The site on this YolD-like family protein from Holdemanella mixes two kinds of chemistry. Leucines, a valine and a tyrosine offer hydrophobic surface, but amides, charged groups and backbone atoms lie among them. A nanobody had to cover the former without leaving the latter short of hydrogen-bond partners. All structures and outcomes here were computed, and none was checked by experiment.

Target sequence: KNFKEMIQECEVEIVSPRILSQDDYEILNKRVHEIQKGKLVTIEYYDRINYKRITGVVSKINLDTQILQIVKTKINLKQISYIQLEE

Starting nanobody: QVQLVESGGGLVQAGGSLRLSCAASGFTSSNYYMHWYRQAPGKEREWVAAISSSGSSTHYADSVKGRFTISRDNAKNTVYLQMNSLKPEDTAVYYCNVLEYSGYTLGEFYWGQGTQVTVSS

This is the structural model for those sequences.
């Protein structure tokens, strides 16, 4: 089954992704290098269904696999639409 | 296919200079940020510098500010890192990293193979 067929079976509405302004994209690019283990961050990401937001301490970041882990939640860096460093 | 090729690394005496290049190909757009990272043996990869797609905005880690200059030549799809006043602690493999603008999110991360910089005392 493809992704659309699975969503139809679950009757889940897909939220369309929002376009980032150039200013938002530049802020996002600036902040991505500041994420490191032990930082308290708020991350918004898009999972092809909806936007999700999580606040927590970064437990792991792997630049080769592009995986950010906050507690037990794993986020692919390419899905990130918003970063806030909480300090 | 997107490809990033670093070059310009080598052995240099402390106080010397090197210029690194990162040639990019395979992108469908010129709208991408470029970062330089480095990784010394036994250490985590650390961010060094970044440049916006137009070249108008540049950013540097505190450890290299005033010594390193990032620039780009968009006609050649090449980004440079001019490293002056090199110190032994600058010894590392230097990687370029490109984040391709997706319109919605950070988008794809692309990495080069790295180029070795060794600074002797």

Residues are numbered sequentially along each chain, not by an antibody scheme, and every swap is in the nanobody. At the start, CDR3 made most of the contacts, spanning the target's helix around Tyr25 and its Leu77–Ile80 stretch.

## Round 1: positions 101 and 109

Tyr101→Ser/Phe109→Asn gave a better predicted binder and was carried forward. In CDR3, Ser101 still lay against target Tyr25, though the hydrogen bonds from that position were gone. Asn109 gave up phenylalanine's packing on target Leu77 but hydrogen-bonded to the Leu63 backbone. The nanobody's His35 and Ser53 also gained bonds, to target Asn29 and Gln22, so the benefit may have come from a general resettling.

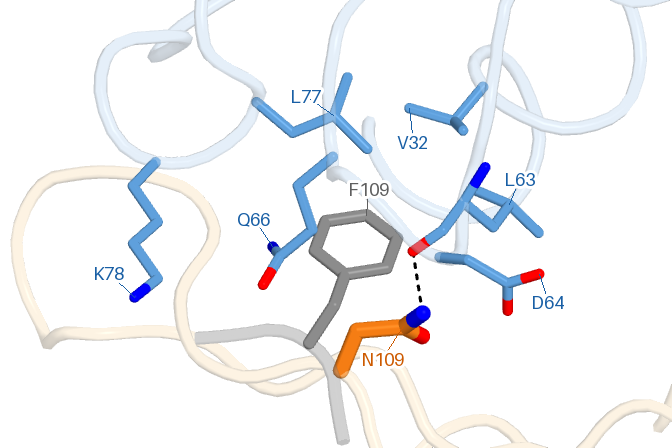
Phe109→Asn near target Leu63, Gln66 and Leu77, with the old side chain gray, the new one orange and target residues blue. Each close-up shows one of several predicted models, with close polar atoms joined by dashes; some don't hold up in repeat predictions, and the text doesn't count them.

## Round 2: positions 103 and 106

Gly103→Tyr/Leu106→Tyr made a far poorer predicted binder, with no reliable pose. Gly103 had paired backbone to backbone with target Leu20, while Leu106 nestled among target Tyr25, Leu28 and Leu77. Either place may have lacked room for a ring.

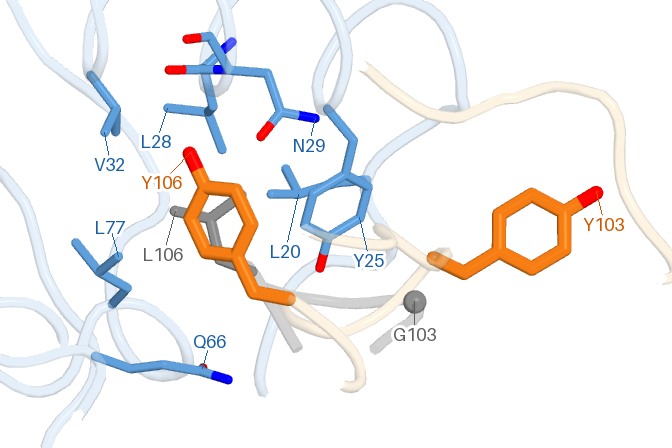
Gly103→Tyr/Leu106→Tyr with target Leu20, Tyr25, Leu28 and Leu77.

## Round 3: positions 31 and 101

With Asn31→Gly/Ser101→Met, the design was a poorer predicted binder. Position 31 in CDR1 only grazed the target before and after. Methionine kept the contact with target Tyr25 and added Leu20, so the contacts did not explain the decline.

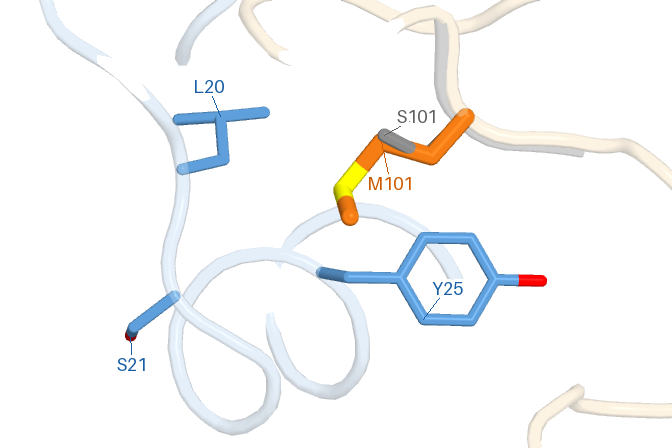
Ser101→Met beside target Leu20, Ser21 and Tyr25.

## Round 4: positions 33 and 99

Tyr33→Val/Leu99→Phe produced a much better predicted binder, which became the best design so far. In CDR1, valine retained tyrosine's contacts with target Tyr25, Glu26 and Asn29. In CDR3, Phe99 kept the backbone bonds to target Tyr25 and Asn29 and added packing on Val32 and Leu77. Framework Tyr37 gained a bond to target His33. Fuller hydrophobic coverage plausibly helped, though neither swap was tested alone.

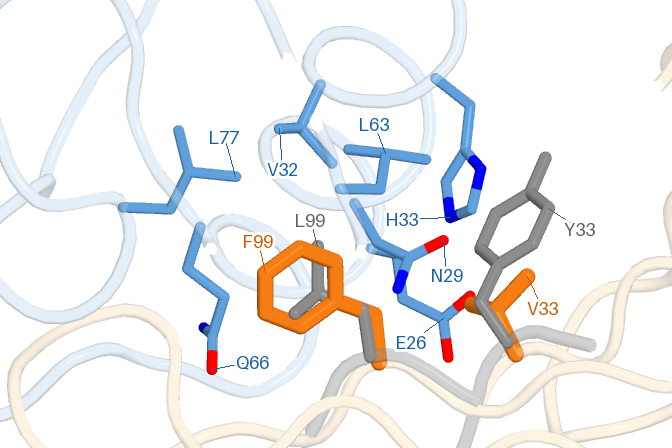
Tyr33→Val/Leu99→Phe near target Glu26, Asn29, Val32 and Leu77.

## Round 5: positions 31 and 99

A far poorer predicted binder came from Asn31→Ser/Phe99→Tyr. Ser31 loosened the contact with target Gln22. Tyr99 lost the packing on target Leu77 and the backbone bond to Asn29, and the nanobody's Asn97 let go of target His33. The added hydroxyl was perhaps hard to accommodate in hydrophobic surroundings.

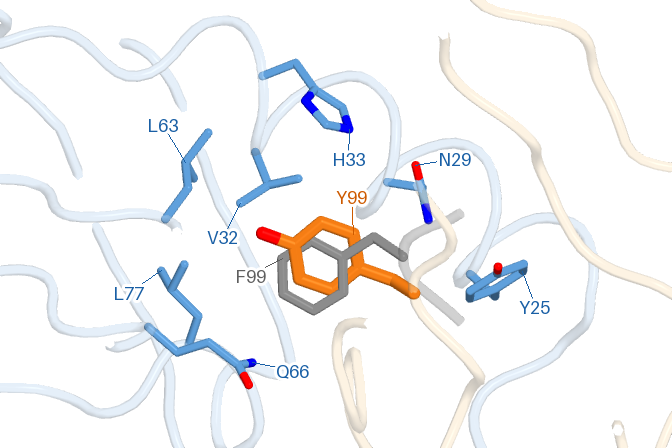
Phe99→Tyr near target Asn29, Val32 and Leu77.

## Round 6: positions 53 and 97

Ser53→Tyr/Asn97→Gln left a much poorer predicted binder that could not be placed with confidence. Ser53 in CDR2 had hydrogen-bonded to target Gln22 and Glu26, and Asn97 to target His33. Both replacements could still form hydrogen bonds, but probably reached too far.

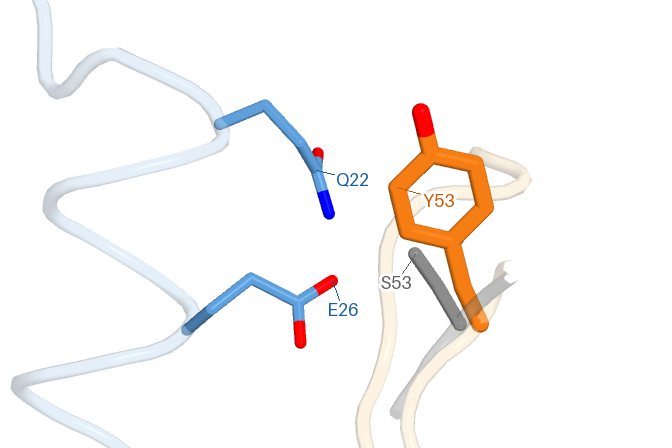
Ser53→Tyr laid onto the earlier pose, beside target Gln22 and Glu26.

## Round 7: positions 106 and 107

The Leu106→Arg/Gly107→Asp variant was a far poorer predicted binder, without a dependable pose. Leu106 had packed against target Leu28, Val32 and Leu77, and the Gly107 backbone had bonded to target Gln66. Burying charges there would likely be costly.

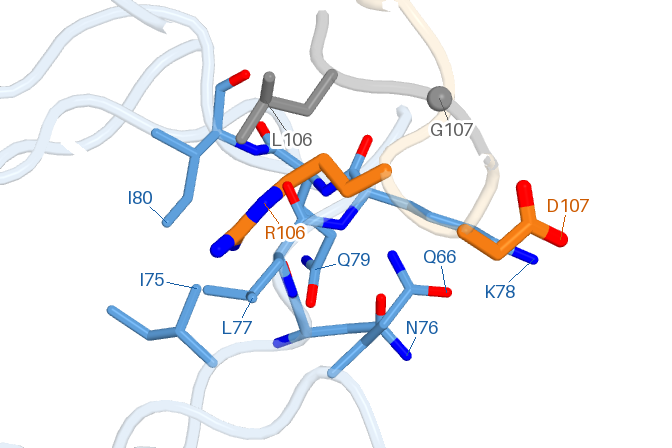
Leu106→Arg/Gly107→Asp laid onto the earlier pose, near target Gln66, Leu77 and Ile80.

## Round 8: positions 105 and 108

Thr105→Pro/Glu108→Asp yielded a much poorer predicted binder. Asp108 preserved the salt bridge to target Lys78. Proline, having no hydrogen-bond donor, lost threonine's bond to the Lys78 backbone, and neighbouring Leu106 lost its backbone pairing with target Ile80. That made proline the likelier cause.

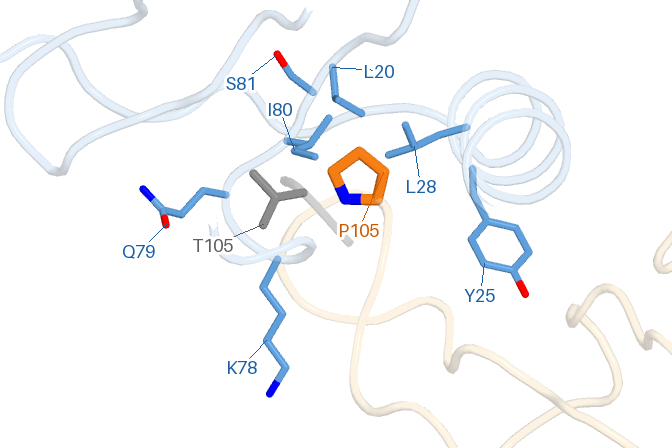
Thr105→Pro beside target Lys78, Gln79, Ile80 and Ser81.

## Round 9: positions 32 and 109

After Tyr32→Phe/Asn109→Asp, the nanobody was a far poorer predicted binder, and its placement was uncertain. Tyr32 had only brushed target Tyr25, whereas Asn109 had bonded to the target's Leu63 backbone. Aspartate cannot donate to a carbonyl and might also have been repelled by target Asp64.

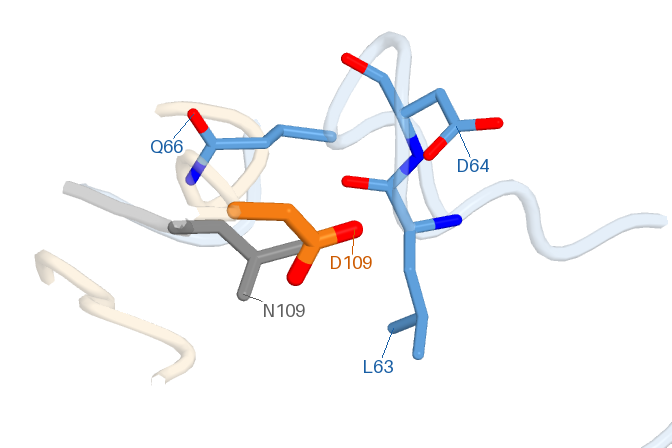
Asn109→Asp laid onto the earlier pose, near target Leu63, Asp64 and Gln66.

## Round 10: positions 99 and 104

Phe99→Trp/Tyr104→Asn resulted in a much poorer predicted binder. Tryptophan still touched target Leu77 but lost Val32 and the backbone bond to Asn29, suggesting it was too bulky. Tyr104 had covered the target's Pro17–Ile19 loop, of which asparagine reached only Pro17.

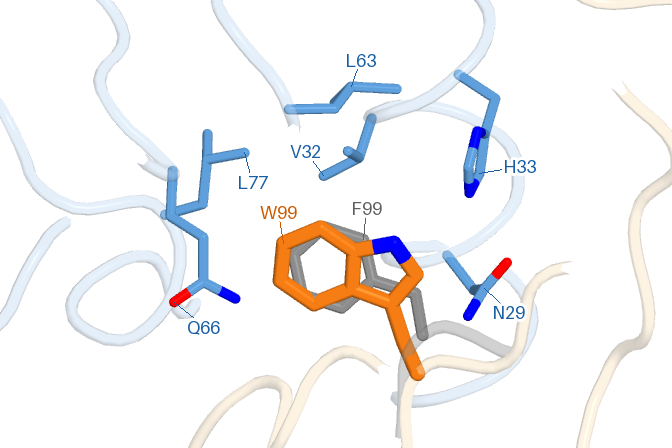
Phe99→Trp near target Asn29, Val32 and Leu77.

## Round 11: positions 99 and 105

Phe99→Ile/Thr105→Ser was a better predicted binder and took over as the best design so far. Ile99 kept both backbone bonds and packed on target His33 instead of Val32 and Leu77, so a ring was not essential. Ser105 gave up packing on target Gln79–Ser81 but hydrogen-bonded to the backbone at Leu77 and Ile80 as well as Lys78. Losing the methyl may have let its hydroxyl settle closer.

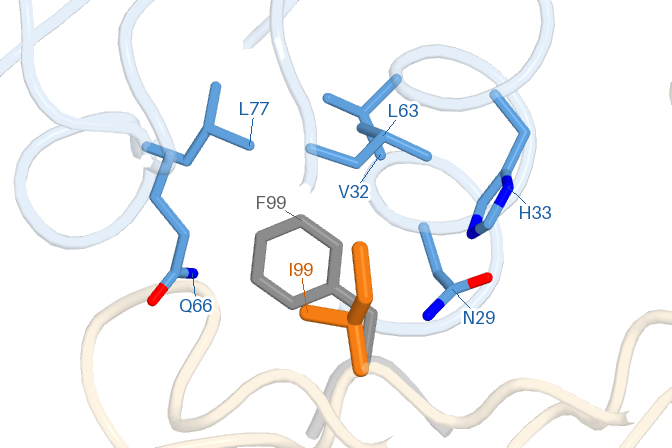
Phe99→Ile near target Val32, His33 and Leu77.

## Round 12: positions 33 and 99

Val33→Pro/Ile99→Pro gave a far poorer predicted binder with no trustworthy pose. Both residues had bonded through their backbones to target Tyr25, and Ile99 to Asn29 too. Proline removes the backbone NH and restricts the chain, which could have disrupted these bonds.

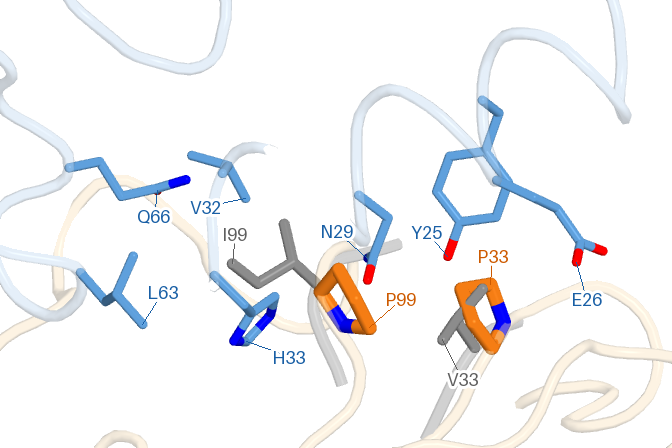
Val33→Pro/Ile99→Pro laid onto the earlier pose, near target Tyr25, Asn29 and His33.

## Round 13: positions 105 and 109

Ser105→Ile/Asn109→Ser made the design a much poorer predicted binder, and no convincing complex emerged. Isoleucine had no hydroxyl for the target backbone around Lys78, and serine may have been too short to reach the target's Leu63 backbone as asparagine had.

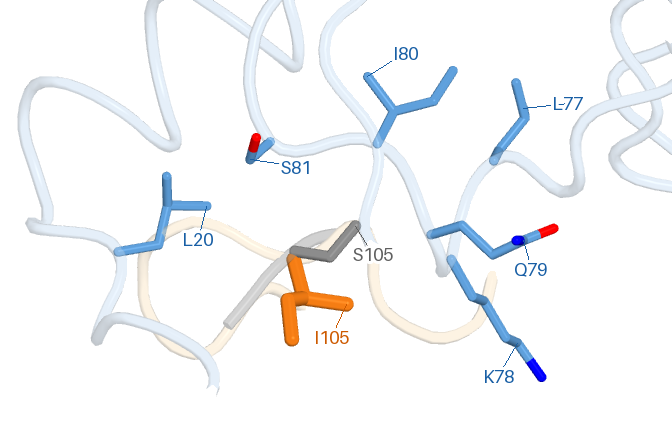
Ser105→Ile laid onto the earlier pose, beside target Leu77, Lys78 and Ile80.

## Round 14: positions 53 and 101

Ser53→Lys/Ser101→Val was a far poorer predicted binder, lacking a secure pose. Lysine might have complemented target Glu26, but it replaced a short side chain already bonded there. Valine brought branching next to target Tyr25, where Ser101 had packed. Either could have crowded the interface.

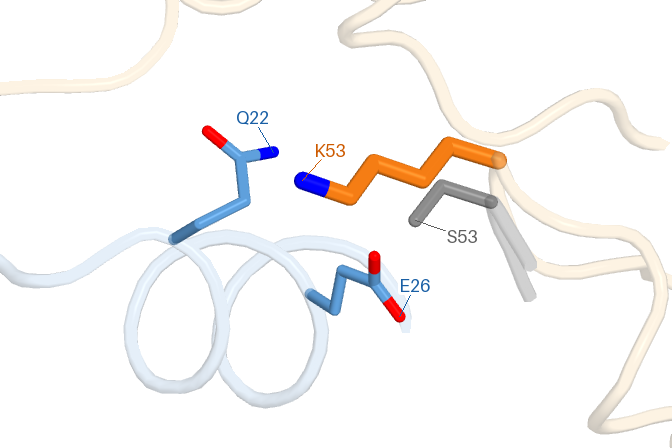
Ser53→Lys beside target Gln22 and Glu26.

## Round 15: positions 32 and 107

From Tyr32→Gln/Gly107→Pro came a much poorer predicted binder whose position was unresolved. Proline probably disturbed the backbone bond from Gly107 to target Gln66. Tyr32, despite hardly touching the target, may also have mattered by supporting the nanobody's own loops.

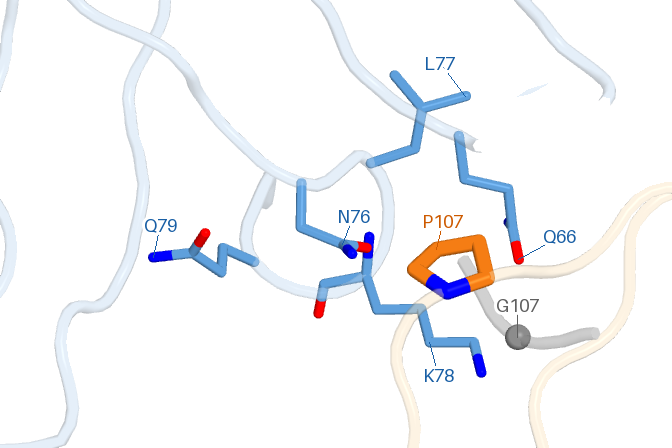
Gly107→Pro laid onto the earlier pose, near target Gln66, Leu77 and Lys78.

## Round 16: positions 52 and 109

Ser52→Tyr/Asn109→Pro led to a poorer predicted binder. In CDR2, Tyr52 packed on target Glu26 and Lys30, where serine had made little contact. Pro109 stayed against target Gln66 but lost the bond to the Leu63 backbone, and the nanobody's Leu106 came off target Leu77. Those losses apparently outweighed the new packing.

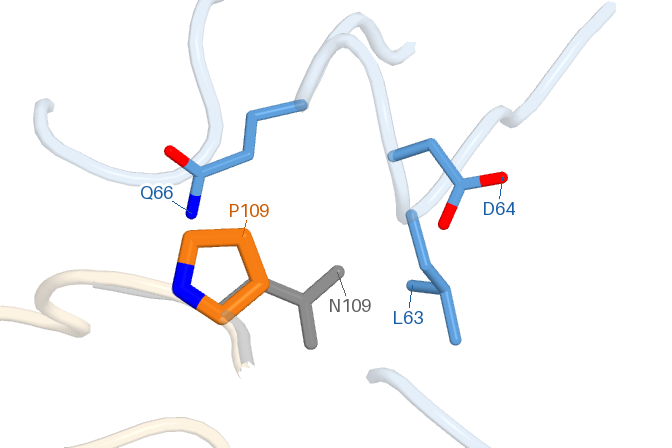
Asn109→Pro near target Leu63, Asp64 and Gln66.

## Round 17: positions 99 and 101

With Ile99→Val/Ser101→Leu, the result was a far poorer predicted binder and no credible pose. Valine shortened the side chain that had rested on target His33, and leucine enlarged the one against target Tyr25. Without a pose, the cause stayed unclear.

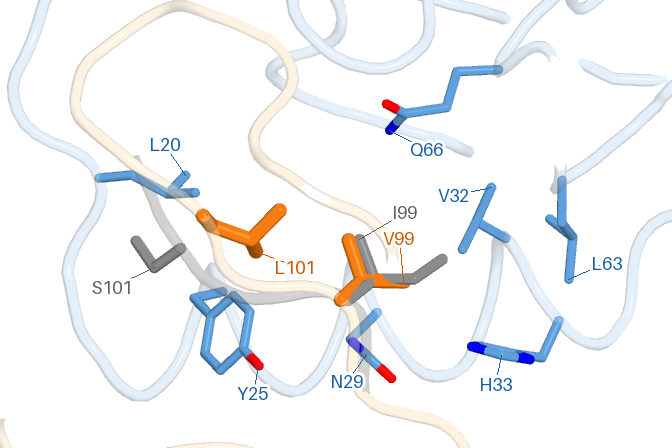
Ile99→Val/Ser101→Leu laid onto the earlier pose, near target Leu20, Tyr25 and His33.

## What the target wants

The best design overall came from round 11 and carried Tyr33→Val/Leu99→Ile/Tyr101→Ser/Thr105→Ser/Phe109→Asn. It was a much better predicted binder than the start, with a confidently modelled interface.

Final nanobody: QVQLVESGGGLVQAGGSLRLSCAASGFTSSNYVMHWYRQAPGKEREWVAAISSSGSSTHYADSVKGRFTISRDNAKNTVYLQMNSLKPEDTAVYYCNVIESSGYSLGENYWGQGTQVTVSS

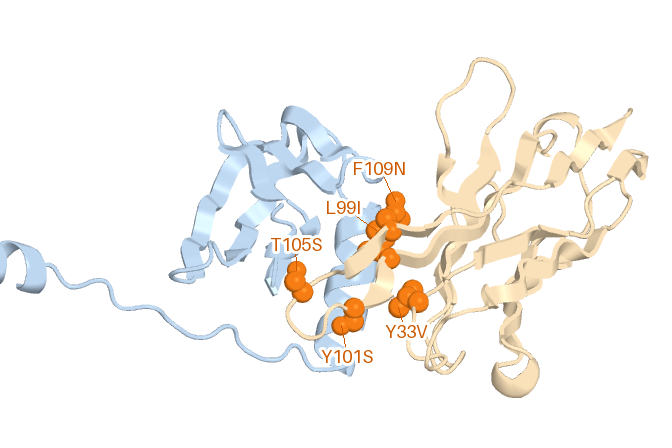
The whole final complex, with the target pale blue, the nanobody pale orange and side chains that differ from the start as orange spheres.

Because swaps came in pairs, single-position preferences remain inferences. The predictions favored a hydrophobic CDR3 core: Leu106 against target Tyr25, Leu28, Val32 and Leu77, isoleucine or phenylalanine at 99, and Tyr104 over the target's Pro17–Ile19 loop. Compact Val33 and Ser101 sufficed beside target Tyr25.

Around that core they favored short polar side chains: Ser105 for the target's Leu77–Ile80 backbone, Asn109 for its Leu63 backbone, Ser53 for its Glu26 and Asn97 for its His33. The nanobody's Arg45 and Glu108 retained salt bridges to target Asp64 and Lys78.

The predictions argued for keeping Gly103, Gly107 and Tyr32. They went against prolines at hydrogen-bonding positions, charge at 106, 107 or 109, tyrosine or tryptophan at 99, and larger replacements for the serines at 53, 101 and 105.